Client: My starting design is a nanobody against a four-helix bundle protein from Candidatus Woesebacteria.

Target sequence: MSSSFGGIPRSLERGGCHKITKKFPKDELYGVISQLRRASSSVPANIVEGFYRHSTKELINFLFNARGSTGEVIYFLLLSKDLGYIDQERYIKMREKCELLAMSINALINSLNKK

Nanobody sequence: QVQLVESGGGSAQPGGSLRLSCAVSGSTSNILFAGWFRQAPGKQRELVARIIREDGATNYADSVKGRFTISRDNGWNTVYLQSNSLKPEDSAVYYCNVVTAYDGFWYLEAYWGQGTQVTVSS

In silico complex, binder last:
Amino acid sequence: MSSSFGGIPRSLERGGCHKITKKFPKDELYGVISQLRRASSSVPANIVEGFYRHSTKELINFLFNARGSTGEVIYFLLLSKDLGYIDQERYIKMREKCELLAMSINALINSLNKK
Amino acid sequence: QVQLVESGGGSAQPGGSLRLSCAVSGSTSNILFAGWFRQAPGKQRELVARIIREDGATNYADSVKGRFTISRDNGWNTVYLQSNSLKPEDSAVYYCNVVTAYDGFWYLEAYWGQGTQVTVSS
């Protein structure tokens, strides 16, 4: 479904990083742009990989990896703000989205560990 | 939002069969995966079977391979677990699970049913 939600712009696809990096200087193509896009793509890649595994333990390990990649996204967003490529308001919005994603991943891990 | 209700549990003799159903209500278009988990008293919840929306691939716990089959209808409104050749070790509460994704997989939501009991006589 094409999502034209009032609160979730399409430009935030692939963890929201693809759109914002289009405005970064071209000499960052193999630097900050590449790293931010790699980290943001790694989040769903790990989640999907985990769901192709047949044990709960393997699934949880991939969910931990996805959570780690979410932290990497936060780091490169902070770097992008410090270098002046995004402003503080954009950084805070994106960081909060990453924190919500990490909370969702944690909730899934916890539900898989219930006794 | 998605809501899940399991049915089809109950008692079986060793070697018997049960067909579990999971009614999925709400928006199903963003489902990535559906699966069945089970939990026996004092044990962790473990994967039984999972089916991937994109390619229909299935995955099974080693303990149920060849005995259990996961499936779904074309609209993903019902997810099934056909449980054959049941053993006492299969006794557990069985939970349906659905994971949805939005915004390029940046918003993930896991849904669980309330569970249905399967009891196989020892």

How does it sit?

Consultant: Every structure and outcome here is a computed prediction, unconfirmed by experiment. Numbering is sequential along each chain, and residues are the nanobody's unless I assign them to the target.

CDR3 lies against the target's helices, near its Pro44, Ile47, Lys97 and Leu101. CDR1 and CDR2 gather around target Phe51 and Tyr52, while the framework meets the target's His54 loop and C-terminal end. Each candidate is compared with the parent, meaning the best design so far.

Client: What about Phe33 to Ile, Asp103 to Ile and Phe105 to Leu together?

Consultant: Phe33 in CDR1 rests on target Val48 and Phe51. In CDR3, Asp103 forms a salt bridge with target Lys97, and Phe105 covers target Pro44. The candidate is a poorer predicted binder, with no reliable placement on the target. Two rings and a charge pair go at once, so no single mutation can be blamed.

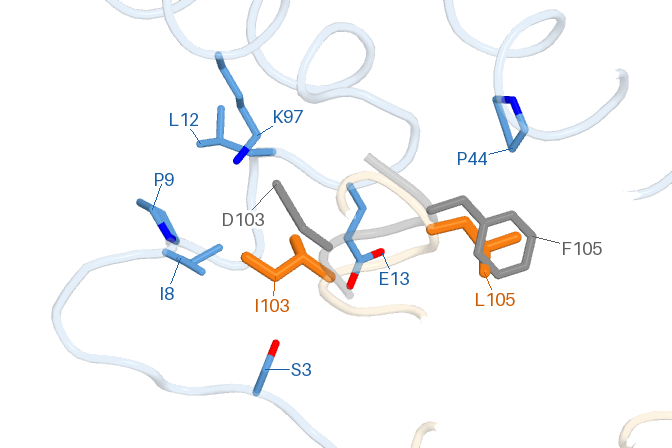
Phe105 to Leu and Asp103 to Ile, overlaid on the parent's pose near target Pro44 and Lys97, with old side chains gray, new ones orange and target residues blue. Here and below, any dashes link polar atoms that lie close in one sampled model; the text follows the consensus of the predictions, so the two can differ.

Client: And Arg50 to Pro, Tyr107 to Lys and Leu108 to Gly?

Consultant: Arg50 in CDR2 lies against target Phe51 and hydrogen bonds to the backbone of target Phe51 and Arg53. Tyr107 grazes target Ser104, and Leu108 packs against target Ile47 and Leu101. Predicted binding is poorer, and the pose is uncertain. Proline cannot donate those hydrogen bonds and glycine has no side chain to pack, so either could contribute.

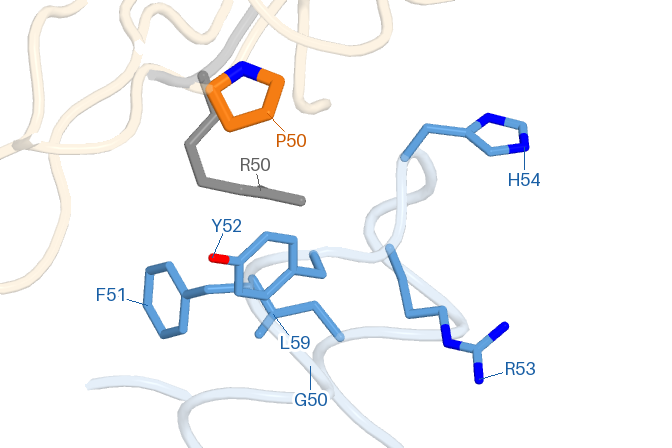
Arg50 to Pro, overlaid on the parent's pose beside target Phe51 and Arg53.

Client: What does Arg50 to Ile do by itself?

Consultant: It gives up the same arginine contacts with target Phe51 and Arg53, and the result is a poorer predicted binder without a dependable pose. Hydrophobicity alone seems insufficient here, perhaps because a short, branched side chain lacks arginine's reach and flat end.

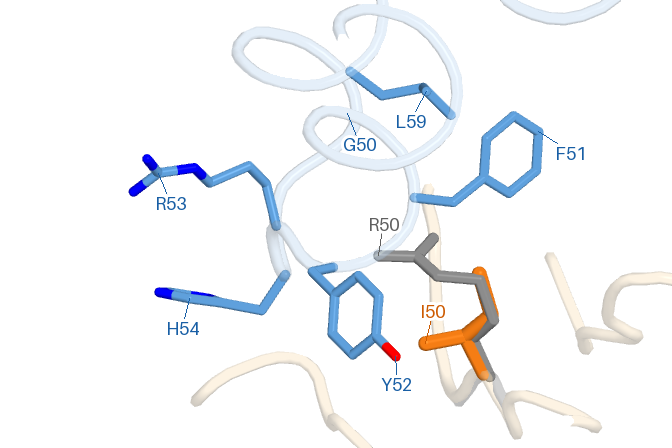
Arg50 to Ile, overlaid on the parent's pose near target Phe51 and Arg53.

Client: How about Leu108 to Ala?

Consultant: That trims the side chain touching target Ile47 and Leu101. This candidate is a poorer predicted binder, and no clear pose emerges. A methyl group is probably too small to fill leucine's space against the helices.

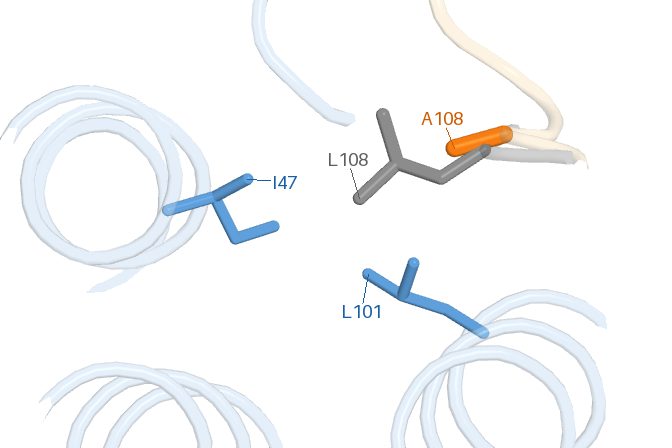
Leu108 to Ala, overlaid on the parent's pose with target Ile47 and Leu101.

Client: What happens with Gly104 to Val?

Consultant: Gly104 in CDR3 only brushes target Arg14 and Gly15. Valine makes a poorer predicted binder that cannot be placed with confidence. Such light contacts explain little, but the loop may need a backbone shape that glycine allows, or lack room for valine.

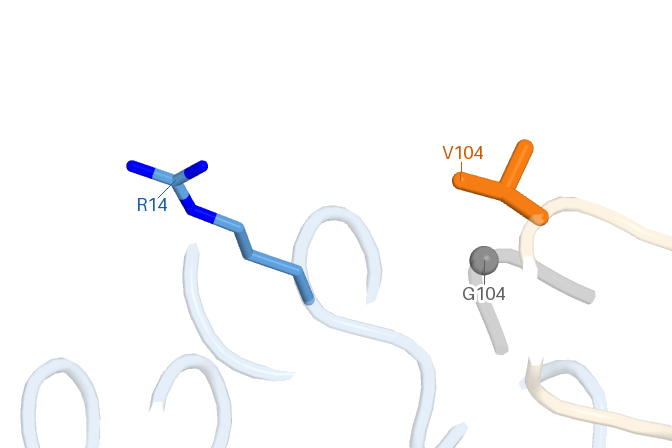
Gly104 to Val beside target Arg14.

Client: And Leu108 to Asn?

Consultant: This swaps the leucine against target Ile47 and Leu101 for a polar residue of similar size. The prediction is for poorer binding, with the pose unresolved. Taken with alanine, it suggests that this spot wants both bulk and nonpolar character, since burying an amide without hydrogen bond partners is costly.

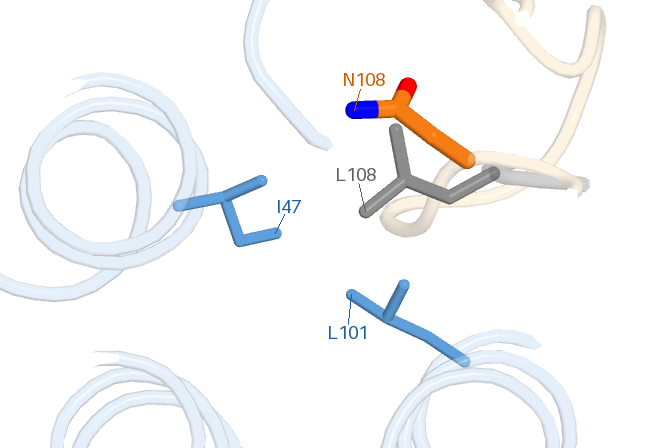
Leu108 to Asn, overlaid on the parent's pose by target Ile47 and Leu101.

Client: Suppose I combine Arg50 to Glu with Tyr107 to Thr?

Consultant: Arg50 holds the target backbone at Phe51 and Arg53, whereas Tyr107 hardly reaches target Ser104. The pair gives a poorer predicted binder with no trustworthy pose. Glutamate cannot donate hydrogen bonds to backbone carbonyls, which makes it the likelier cause, though it isn't tested alone.

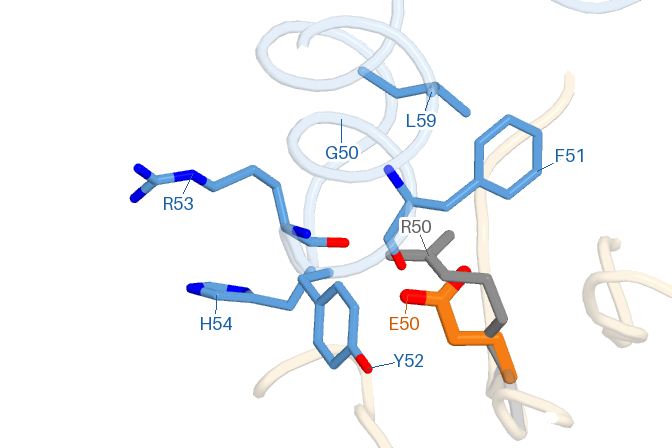
Arg50 to Glu, overlaid on the parent's pose near target Phe51 and Arg53.

Client: What about Phe33 to Val?

Consultant: The Phe33 ring touches target Val48 and Phe51. With valine, the candidate is a better predicted binder and becomes the parent. Val33 keeps only target Phe51, but Ile52 now packs on that ring too, and Asn59 hydrogen bonds to its backbone. Leu32 picks up target Ile8, while Leu108 loses target Ile47. The smaller side chain may let its neighbours settle closer around target Phe51.

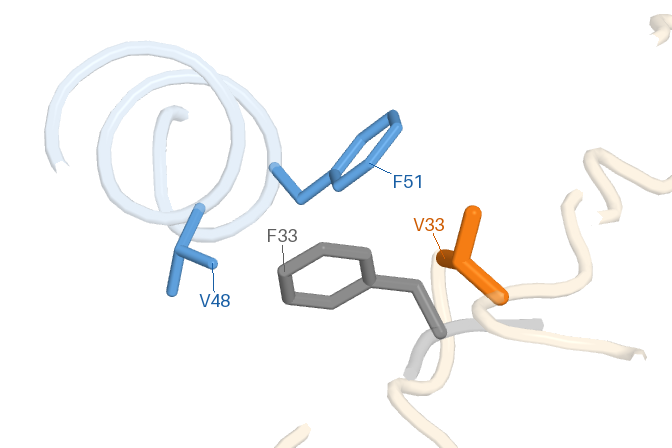
Phe33 to Val with target Val48 and Phe51.

Client: How does Asp103 to Ser fare on that parent?

Consultant: Asp103 supplies the salt bridge to target Lys97. Predicted binding is about the same, so the parent stays. Ser103 makes no lasting contact, which suggests the bridge contributes little, as is common for charge pairs exposed to water.

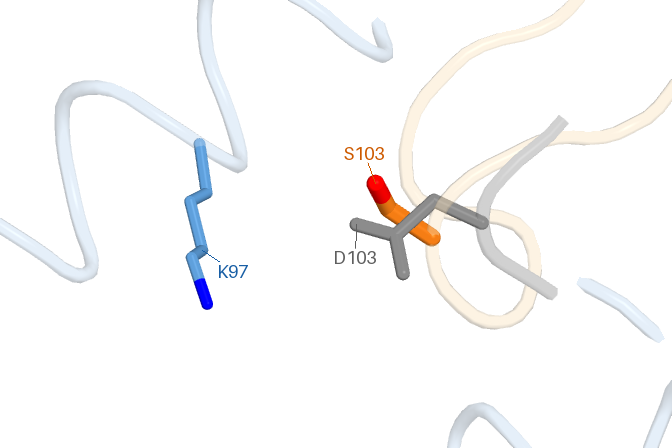
Asp103 to Ser near target Lys97.

Client: And Trp106 to Phe?

Consultant: Trp106 in CDR3 lies against target Lys97 and Cys98. The candidate is neither a better nor a poorer predicted binder, and tryptophan stays. Phe106 touches target Leu12, Lys97 and Leu101, while Leu47 loses a backbone hydrogen bond to target Thr56 and Trp112 stops packing on target Ser111. Either aromatic ring appears able to serve here.

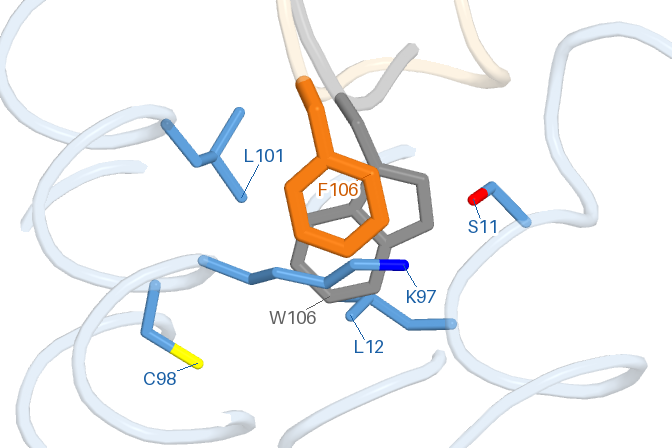
Trp106 to Phe among target Leu12, Lys97, Cys98 and Leu101.

Client: What of Glu54 to Ala with Ala110 to Leu?

Consultant: Glu54 in CDR2 leans on target Ile8, and Ala110 in CDR3 just grazes the target's Leu108. This is a far poorer predicted binder, with no credible pose. Leucine might crowd the target helix, or the glutamate might matter more than its contact suggests. The pair cannot separate these explanations.

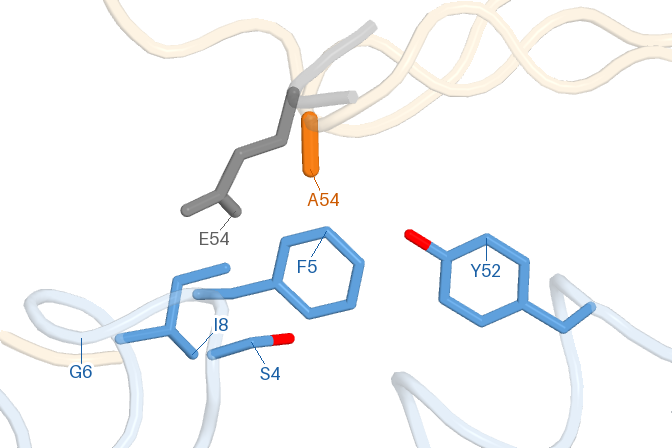
Glu54 to Ala near target Ile8 and Tyr52.

Client: Then Leu32 to Met, Tyr107 to Thr and Ala110 to Ser?

Consultant: Leu32 in CDR1 touches target Ile8, Tyr107 has no steady partner in this parent, and Ala110 skims the target's Leu108. Together the mutations yield a better predicted binder, and all three carry forward. Met32 reaches target Phe51, Thr107 makes no stable contact, and Ser110 lightly meets target Leu108 and Ser111. Trp106 loses target Lys97. Extra packing on target Phe51 could help, but no mutation is isolated.

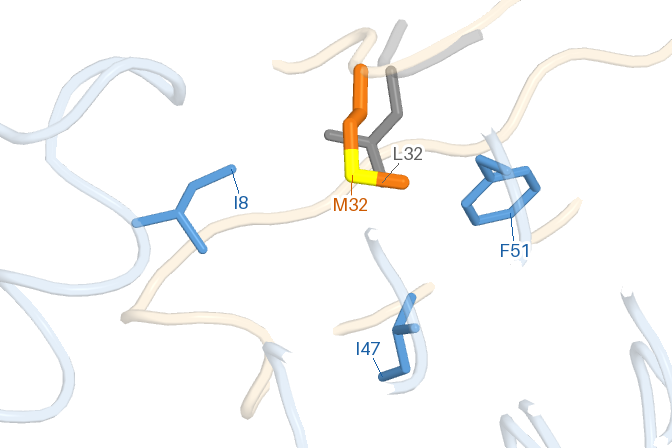
Leu32 to Met with target Ile8, Ile47 and Phe51.

Client: How about Val99 to Trp, Leu108 to Lys and Ser110 to Phe?

Consultant: Val99 sits on target Phe51. The nanobody's Leu108 packs against target Leu101, and its backbone hydrogen bonds to target Ser104. Ser110 brushes target Leu108 and Ser111. Predicted binding is far poorer, and the pose becomes unreliable. Two large rings replace small residues and a charge enters a nonpolar patch, so crowding and charge burial are both plausible causes.

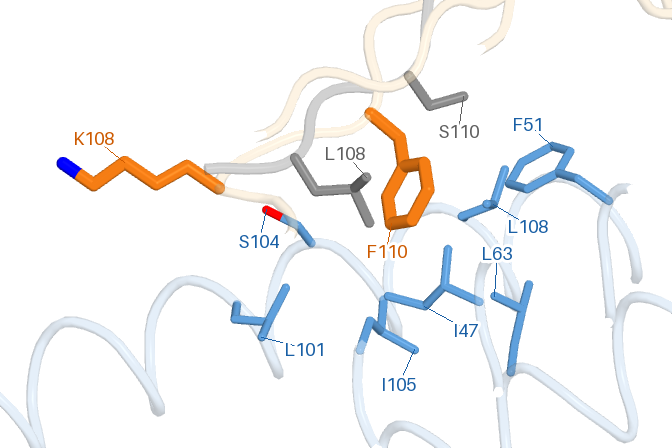
Ser110 to Phe and Leu108 to Lys near target Ile47, Leu101, Ser104 and Leu108.

Client: What if Met32 goes to Lys and Val33 to Phe?

Consultant: Both currently touch target Phe51. The candidate comes out a poorer predicted binder, and it docks differently. Lys32 has no consistent partner, and Phe33 lands on target Tyr75. Restoring the ring may bring back crowding near target Phe51, although the lysine could also play a part.

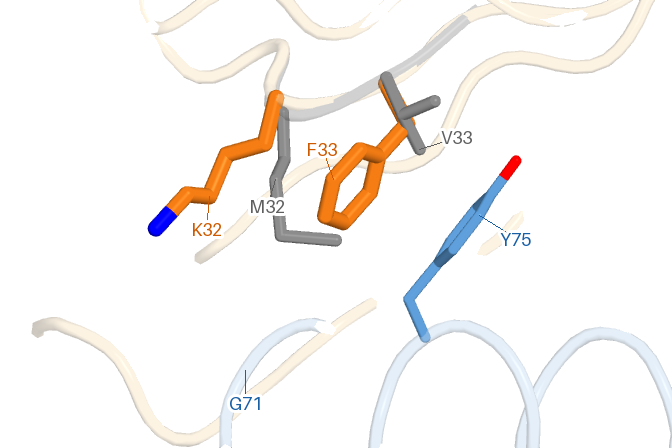
Val33 to Phe and Met32 to Lys near target Gly71 and Tyr75, with the parent overlaid on the new pose.

Client: And Arg50 to Tyr?

Consultant: Arg50 still packs on target Phe51 and bonds to the target backbone at Phe51 and Arg53. Tyrosine gives a better predicted binder, which takes over as parent. Tyr50 drops those hydrogen bonds but packs against target Phe51 and Leu59. In the framework, Leu47 gains target His54 and Ser55, and the Arg45 backbone bonds to target Thr56, while Phe105 in CDR3 loses target Val48.

Arginine and tyrosine both offer a long side chain ending in a flat group, which proline, isoleucine and glutamate match poorly. That shape may matter more than charge, though those three were tried on an earlier parent.

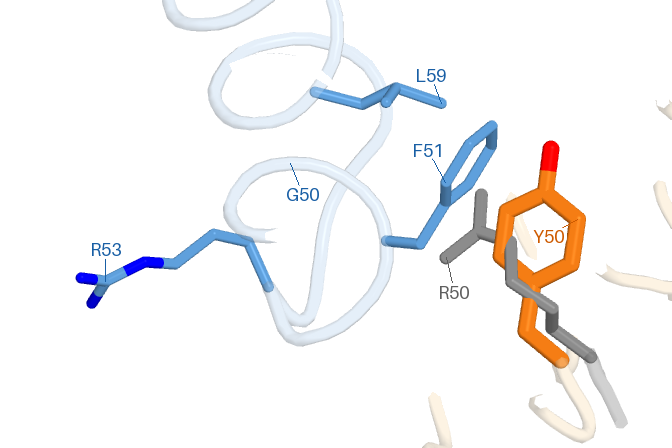
Arg50 to Tyr with target Phe51, Arg53 and Leu59.

Client: What about Met32 to Lys with Thr107 to Tyr?

Consultant: Met32 rests on target Phe51, and Thr107 has no regular contact. The outcome is a better predicted binder, and both mutations are kept. Lys32 finds no steady partner, while Tyr107 packs against target Lys97. Phe105 gains target Val48 and Phe51 but loses target Leu12, Trp106 hydrogen bonds to the backbone of target Glu13, and Leu108 leaves target Leu101.

CDR3 may be seated better, though neither mutation earns the credit alone. Lysine is evidently tolerated at position 32 here, which points toward Phe33 as the trouble in the earlier pairing.

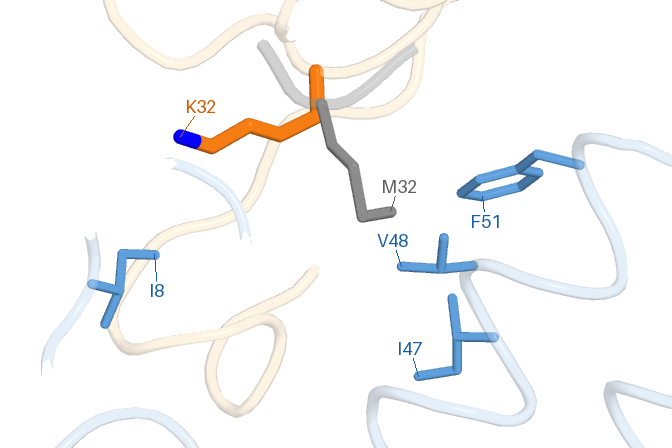
Met32 to Lys near target Ile8, Val48 and Phe51.

Client: Which design is best overall?

Consultant: That last candidate, a far better predicted binder than the start, with a confidently modelled interface. Its net mutations are Leu32 to Lys, Phe33 to Val, Arg50 to Tyr and Ala110 to Ser.

Final sequence: QVQLVESGGGSAQPGGSLRLSCAVSGSTSNIKVAGWFRQAPGKQRELVAYIIREDGATNYADSVKGRFTISRDNGWNTVYLQSNSLKPEDSAVYYCNVVTAYDGFWYLESYWGQGTQVTVSS

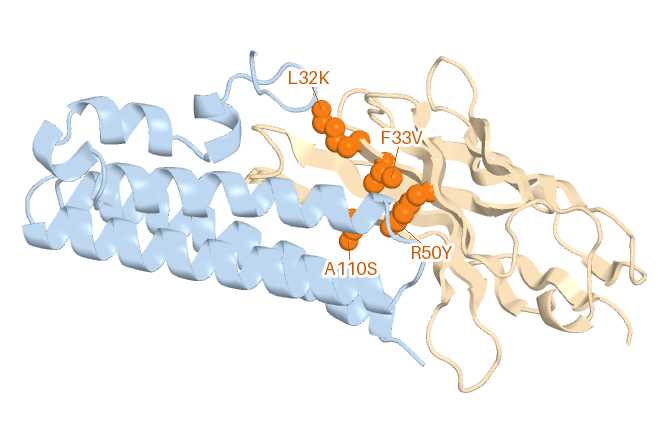
The final complex, with the target pale blue, the nanobody pale orange and side chains that differ from the start as orange spheres.

Client: So what does this target want from a binder?

Consultant: The predictions favor close nonpolar packing around target Phe51, supplied by Val33, Tyr50, Ile52, Val99 and Phe105. Position 33 does better with valine than phenylalanine, and position 50 with a long, flat side chain, tyrosine above all.

Along the helices, they favor leucine at 108 against target Ile47 and an aromatic ring at 106 near target Lys97 and Leu101. Glycine suits 104, and small residues appear safer at 110. Framework Phe37 and Trp112 cover target Leu112 in the final model, though neither is varied. The Asp103 salt bridge looks optional, and position 32 needs no steady contact.

The predictions argue against shrinking the nanobody's Leu108 or making it polar, and against isoleucine at 50. Less certainly, since these come only in combinations, they disfavor proline or glutamate at 50 and bulky residues at 99 and 110.